# Fitting a nanobody to a Clostridium Spo0A homolog

This site on the stage 0 sporulation protein A homolog from Clostridium mixes exposed aromatic and aliphatic side chains with charged ones. A binder must cover the oily surfaces while compensating the polar groups for the water it displaces.

Target sequence: MKKKILVVDDSSYMRMFLTKIIKKTDKYLVFDAPEKDYAIDVFNTVKPDIVTLDLDISENRWGGMEVLTEMIKINPETVVIIITASGDESIKEECMKLGAKNYIKKPVDTGVLLKTIEQYL

Starting nanobody: QVQLVESGGGLVQAGGSLRLSCAASGSISRILLEGWYRQAPGKQRELVATIISEGFTNYADSVKGRFTISRDNAKNTVYLQMNSLKPEDTAVYYCRHYIESDDDFSQYWGQGTQVTVSS

Co-folded model of the target and the binder:
């Protein structure tokens, strides 16, 4: 069975872009979610192997941190890769403390994304 | 807009069965994920079951093996088959749908249907 990847980002452009990159490999089932509540429901329903998570998925800048915390609480083994425009090292350190496995700054390089995903499978 | 209407609730003896339905109507492009939630008096609302359009399902531990979620795409209707009902299943049951429409994404809730399981 193909490994499952959930893309969480409130930008429809970014979800389409990331989904296209990942689907082009023909190695994965890809799901997406534009906001916190749906992301958690999909996470529980699909049980994805990897989550790519944008930190700014709500009007509150910390919405993605809430999603990260909840997903790790549900399954501590979940691989969450943070993808975000923020370059703030203190935010990166906090995400890693909360259980994120990797952190990618936008704009997303296709090769870096795919290599990062394969690193955890 | 989209409306969700639950039906099929009622009073049933312990050990009995009920089938809940949630019909979606209105301006629907695509239903992405459907779920059933319940709230007993004095308690927090809890997840019962979810189904995604790709066919994956999830169940609360308390209902696994007794409840089955299913979908009829032609009718835009999701069902919850509830077997071996127990008094602790007594609650108001709500459906929630995530629906994509005009490249936008929204969630909708039904009004709720009462399920009462007597001992």
């Amino acid at each position: 069975m193909k490994k499952k990847i959930l893309v969480v980002d409130d930008s429809s452009y970014m979800r389409m872009f990331l989904t296209k990159i990942i689907k082009k490999t023909d190695k994965y089932l890809v799901f997406d979610a534009p906001e916190k509540d749906y992301a958690i429901d999909v996470f529980n329903t699909v049980k994805p192997d990897i989550v790519t998570l944008d930190l700014d998925i709500s009007e509150n800048r910390w919405g993605g941190m809430e999603v990260l915390t909840e997903m790790i609480k549900i399954n501590p083994e979940t691989v969450v890769i943070i993808i975000t425009a923020s370059g703030d090292e203190s935010i990166k350190e906090e995400c890693m403390k909360l259980g994120a496995k990797n952190y990618i700054k936008k704009p997303v390089d296709t090769g870096v994304l795919l290599k990062t995903i394969e690193q955890y499978l | 807009q989209v409306q969700l209407v639950e039906s099929g609730g009622g009073l049933v003896q312990a050990g009995g069965s009920l089938r809940l339905s949630c019909a979606a109507s209105g301006s629907i492009s695509r239903i992405l994920l459907e779920g059933w939630y319940r709230q007993a008096p004095g308690k927090q609302r809890e997840l019962v079951a979810t189904i995604i359009s790709e066919g994956f399902t999830n169940y609360a531990d308390s209902v696994k093996g007794r409840f089955t979620i299913s979908r009829d795409n032609a009718k835009n209707t999701v069902y919850l088959q509830m077997n071996s009902l127990k008094p602790e299943d007594t609650a108001v049951y709500y459906c929630r749908h995530y629906i994509e429409s005009d490249d936008d994404f929204s969630q909708y809730w039904g009004q709720g249907t009462q399920v009462t399981v007597s001992s």

All structures and binding effects here are computed estimates, not measurements. Numbering is sequential along each chain, not an antibody scheme, and residues belong to the binder unless marked as the target's. Each trial is compared with the template, the best design so far.

## The helix face and its surroundings

Trial 1. In which direction does L33S/R96E shift affinity?

Prediction: Sharply downward. In the template, L33 rests against target Y38, D41 and V42, and R96 forms a salt bridge with that same aspartate. The variant has no reliable pose. Serine probably gives up nonpolar cover while glutamate brings like charges together, but the two effects cannot be separated.

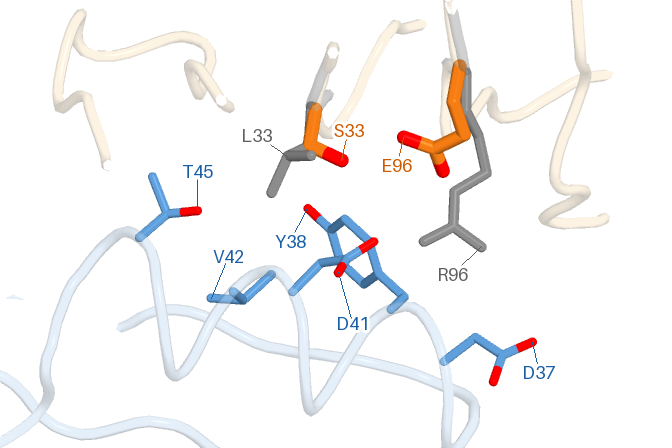
L33S/R96E overlaid on the template's pose, with old side chains gray, new ones orange, and target D37, Y38, D41, V42 and T45 blue. In every panel, a dashed line is a polar contact in that particular model; the text follows the consensus of the predictions, so the two can differ.

Trial 2. Does E34M/I52V disrupt association with the target?

Prediction: No, association is promoted, and both mutations enter the template. The smaller V52 keeps target T45 and V46 but leaves target F31 and V42. Position 34 has no steady contact before or after. Elsewhere, E100 gains a salt bridge to target R15, and N58 loses its hydrogen bond to target K47. Neither mutation can be credited alone.

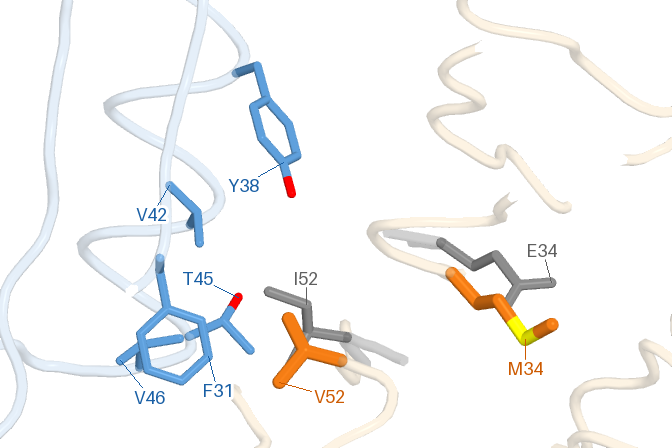
E34M/I52V with target F31, Y38, V42, T45 and V46.

## CDR2 and the patch around target F31

Trial 3. With F56L/R96W, is binding tightened or loosened?

Prediction: Greatly loosened, by the look of it. F56 spans target K4, L29, F31, T45 and V46, whereas the variant cannot be placed with confidence. Leucine offers less surface, and tryptophan cannot replace arginine's charge opposite target D41, so either may contribute.

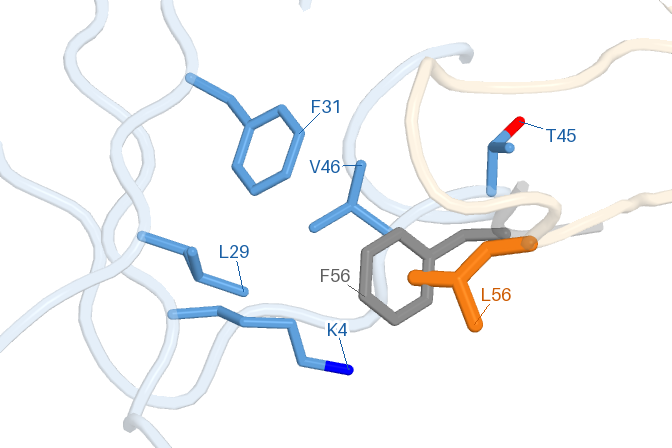
F56L with target K4, L29, F31, T45 and V46.

Trial 4. Which way does L32M/F56W/F105A move affinity?

Prediction: Downward; affinity likely drops. M32 still meets target Y38, but W56, although larger, loses target L29 and T45. A105 keeps target P34 while giving up target E35 and Y38, and Y98 stops packing against target D41. Thinner packing in several places is a plausible cause.

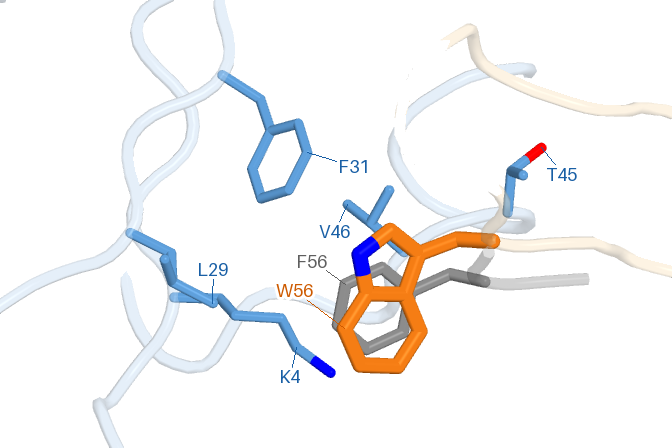
F56W with target K4, L29, F31, T45 and V46.

Trial 5. Does F56L/R96Y disrupt association?

Prediction: Yes, severely. L56 reaches only target V46. Y96 hydrogen-bonds to target D41, but a neutral hydroxyl lacks the charge attraction of a salt bridge. That bond appears insufficient, at least with so much of the CDR2 packing gone.

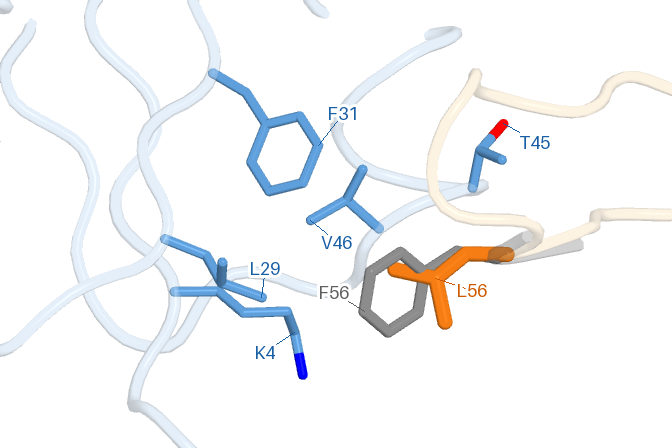
F56L beside target K4, L29, F31, T45 and V46.

Trial 6. Does L33N/F56I tighten or loosen binding?

Prediction: It seems to loosen it greatly, and no dependable pose emerges. Asparagine puts a polar amide where leucine covers target Y38 and V42, while isoleucine lacks the flat ring that lies against target F31. Two nonpolar patches may be weakened at once.

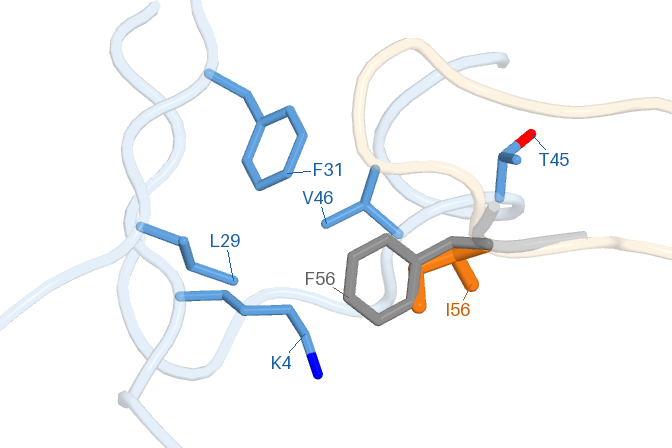
F56I overlaid on the template's pose, with target K4, L29, F31, T45 and V46.

Trial 7. In which direction does R30L/F56H shift affinity?

Prediction: Steeply downward. In this template R30 forms a salt bridge with target D32, whereas L30 has no steady partner. The smaller, more polar H56 retains only target T45 and V46, and the bridge from E100 to target R15 disappears. Lost charge pairing and lost packing may both matter.

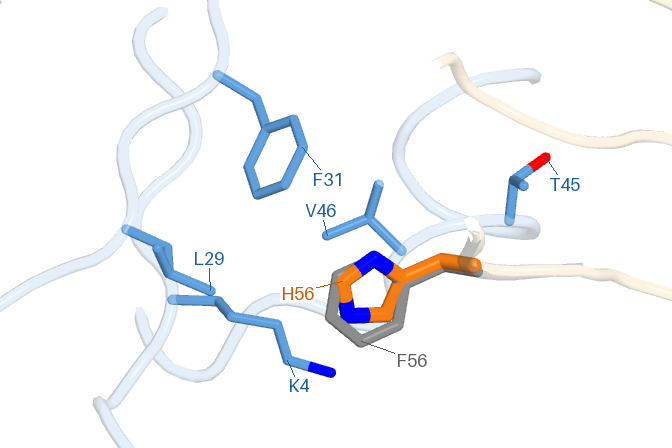
F56H with target K4, L29, F31, T45 and V46.

## Along the helix, from target Y38 to K47

Trial 8. Does L32I/V52I disrupt association?

Prediction: Yes, association is weakened. I32 still touches target Y38, and I52 trades target V46 for target F31. Hydrogen bonds appear from Y37 to target D41 and from Y98 to the backbone of target Y38. F105 exchanges target E35 for target R15, which loses its bridge to E100. Added hydrogen bonds evidently do not guarantee a better prediction.

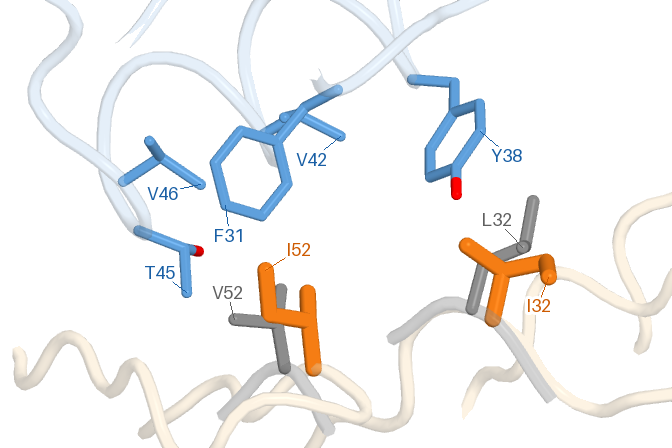
L32I/V52I with target F31, Y38, V42, T45 and V46.

Trial 9. With N58S/E100Q, is binding tightened or loosened?

Prediction: Loosened, apparently. N58 lies against target N44 and T45, while the shorter serine only grazes that region. Neutral Q100 loses the salt bridge to target R15. T50 gains packing against target T45 and F105 loses target E35, so the new contact seems too little to offset the losses.

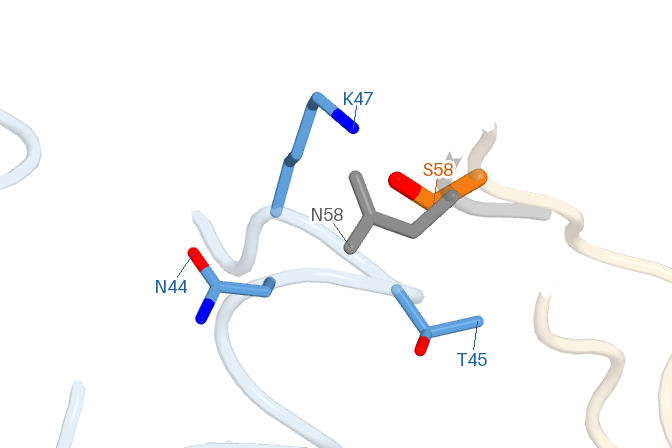
N58S with target N44, T45 and K47.

Trial 10. Which way does R30Y/L33T move affinity?

Prediction: Far downward, with no trustworthy pose. Tyrosine removes the charge that pairs with target D32. Threonine, shorter and more polar than leucine, probably covers target Y38 and V42 poorly. This echoes the other polar replacements of L33, although each comes with a second mutation.

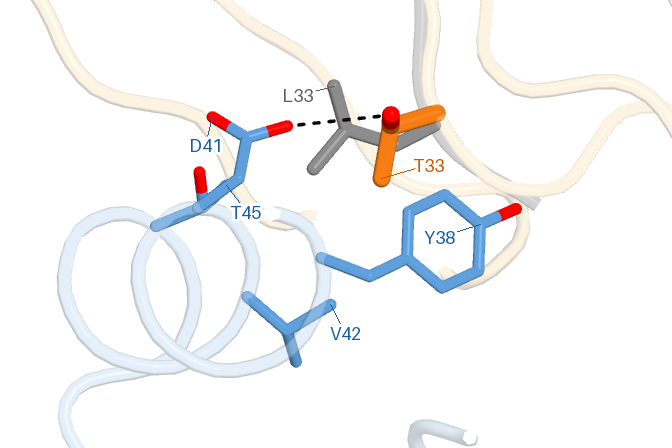
L33T with target Y38, D41, V42 and T45.

## The CDR1 and CDR3 rim

Trial 11. Does S29L/S101T disrupt association?

Prediction: No, association is promoted, and the template takes both mutations. Neither position has a steady target contact before or after, and E100 loses its bridge to target R15. The contacts do not explain the gain, though they suggest that this bridge is dispensable.

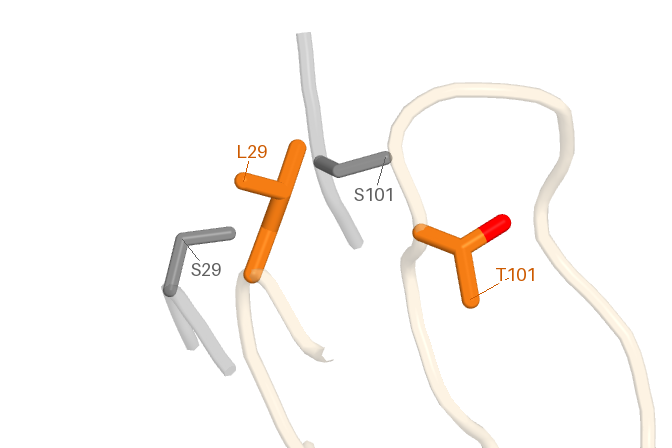
S29L/S101T, with no target residue near enough to draw.

Trial 12. With F105L/S106E, is binding tightened or loosened?

Prediction: Much loosened, it seems. L105 keeps target P34 and Y38 but loses target E35, and neither residue at 106 engages the target steadily. An extra negative charge facing an acidic surface could be costly, but no direct contact shows this.

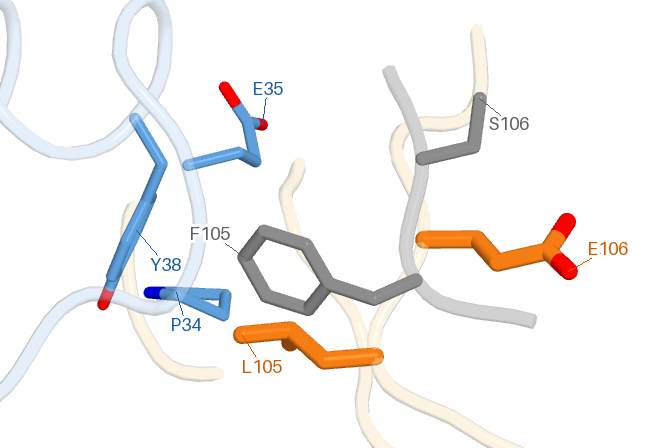
F105L/S106E with target P34, E35 and Y38.

Trial 13. In which direction does R30S/D102G/F105L shift affinity?

Prediction: Upward; affinity likely rises, and all three mutations join the template. R30 has no steady contact by this stage, nor does S30 or either residue at 102. L105 again keeps target P34 and Y38 and loses target E35, so contacts leave the gain unexplained. Leucine's presence in both trials casts suspicion on S106E in trial 12, although its new companions might instead compensate for it.

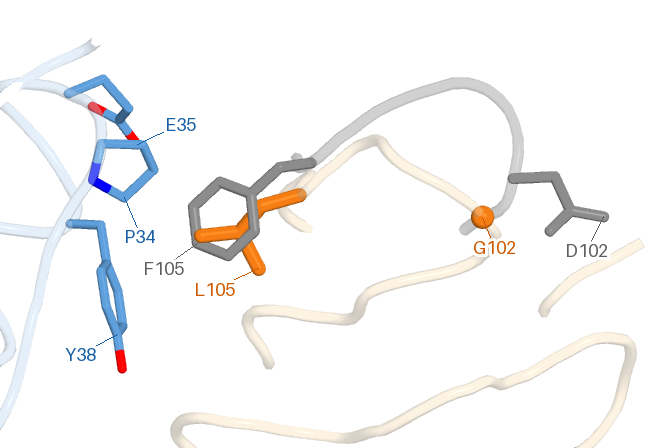
D102G/F105L with target P34, E35 and Y38.

## Around target D41 and T45

Trial 14. Does T50P/R96F disrupt association?

Prediction: Yes, severely, leaving the pose uncertain. Proline lacks the hydroxyl of T50, which hydrogen-bonds to target T45, and may distort the binder's strand. Phenylalanine offers target D41 neither a charge nor a side-chain hydrogen bond.

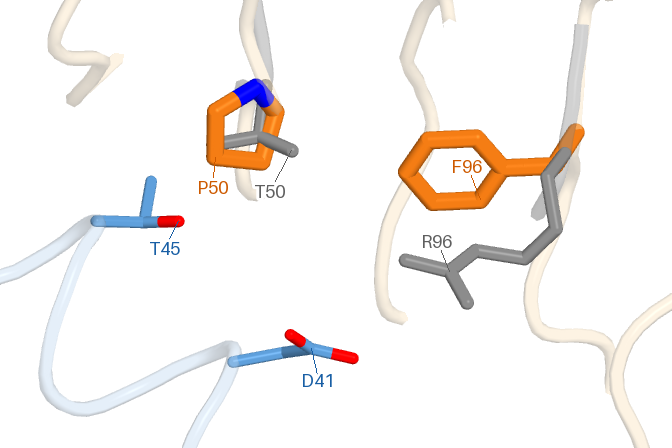
T50P/R96F overlaid on the template's pose, with target D41 and T45.

Trial 15. Does L29S/V52I/G102D tighten or loosen binding?

Prediction: It appears to loosen it. All three mutations restore starting residues. Positions 29 and 102 still lack steady contacts, while I52 swaps target V46 for target F31, as in trial 8. Valine may fit this spot better, but no trial isolates it.

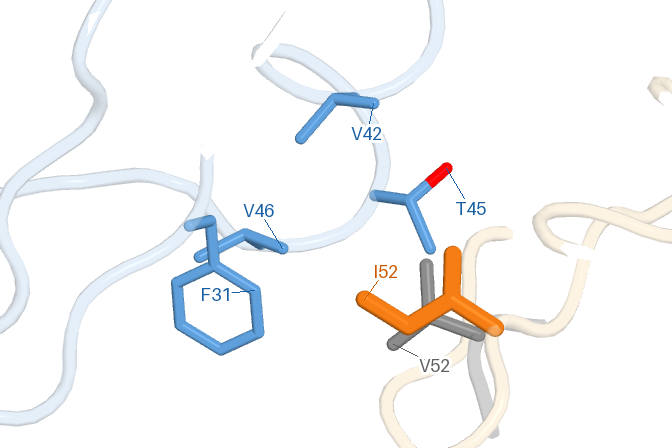
V52I with target F31, V42, T45 and V46.

Trial 16. Which way does V52Q/N58Y/R96H move affinity?

Prediction: Strongly downward, and the variant finds no convincing pose. Glutamine brings polarity to valine's contact with target T45 and V46. Tyrosine may be too bulky where N58, in this template, hydrogen-bonds to target K47. Histidine, short and mostly neutral, is unlikely to preserve the bridge to target D41.

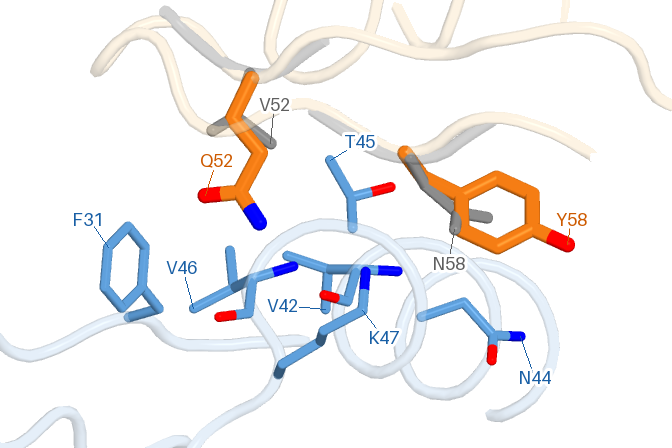
V52Q/N58Y overlaid on the template's pose, with target F31, V42, N44, T45, V46 and K47.

## The whole interface

The best design comes from trial 13 and carries S29L/R30S/E34M/I52V/S101T/D102G/F105L. It is predicted to bind far better than the starting nanobody, with a confidently modelled interface.

Final sequence: QVQLVESGGGLVQAGGSLRLSCAASGSILSILLMGWYRQAPGKQRELVATIVSEGFTNYADSVKGRFTISRDNAKNTVYLQMNSLKPEDTAVYYCRHYIETGDDLSQYWGQGTQVTVSS

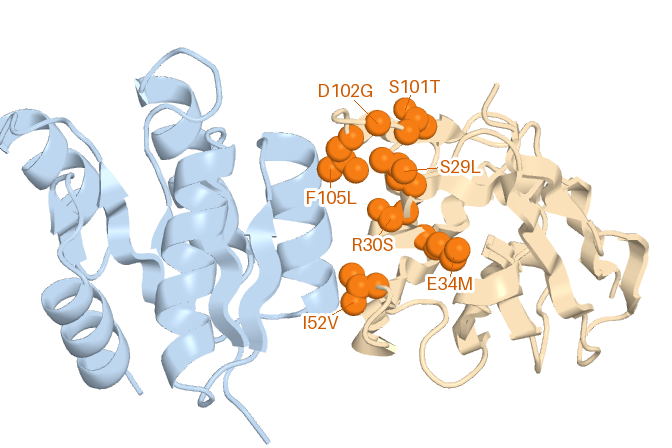
The final complex, with the target pale blue, the binder pale orange, and side chains that differ from the start as orange spheres.

The predictions favor a positive R96 opposite target D41, supported by Y98, which hydrogen-bonds to that aspartate and to the backbone of target D37. They favor nonpolar cover for target Y38 from L32, L33 and leucine or phenylalanine at 105. In CDR2, the preferred arrangement has F56 across the target F31 patch, compact V52 against target T45 and V46, and polar T50 and N58 bonding to target T45 and K47, respectively.

The designs predicted to fare worst mostly replace R96, make position 33 polar, or shrink F56. Tryptophan at 56 and glutamate at 106 also deserve caution. Because mutations always come in groups, these preferences are inferences. Every predicted gain keeps L33, F56 and R96 and includes changes at positions without steady target contact, so the predictions favor preserving that core and exploring around it.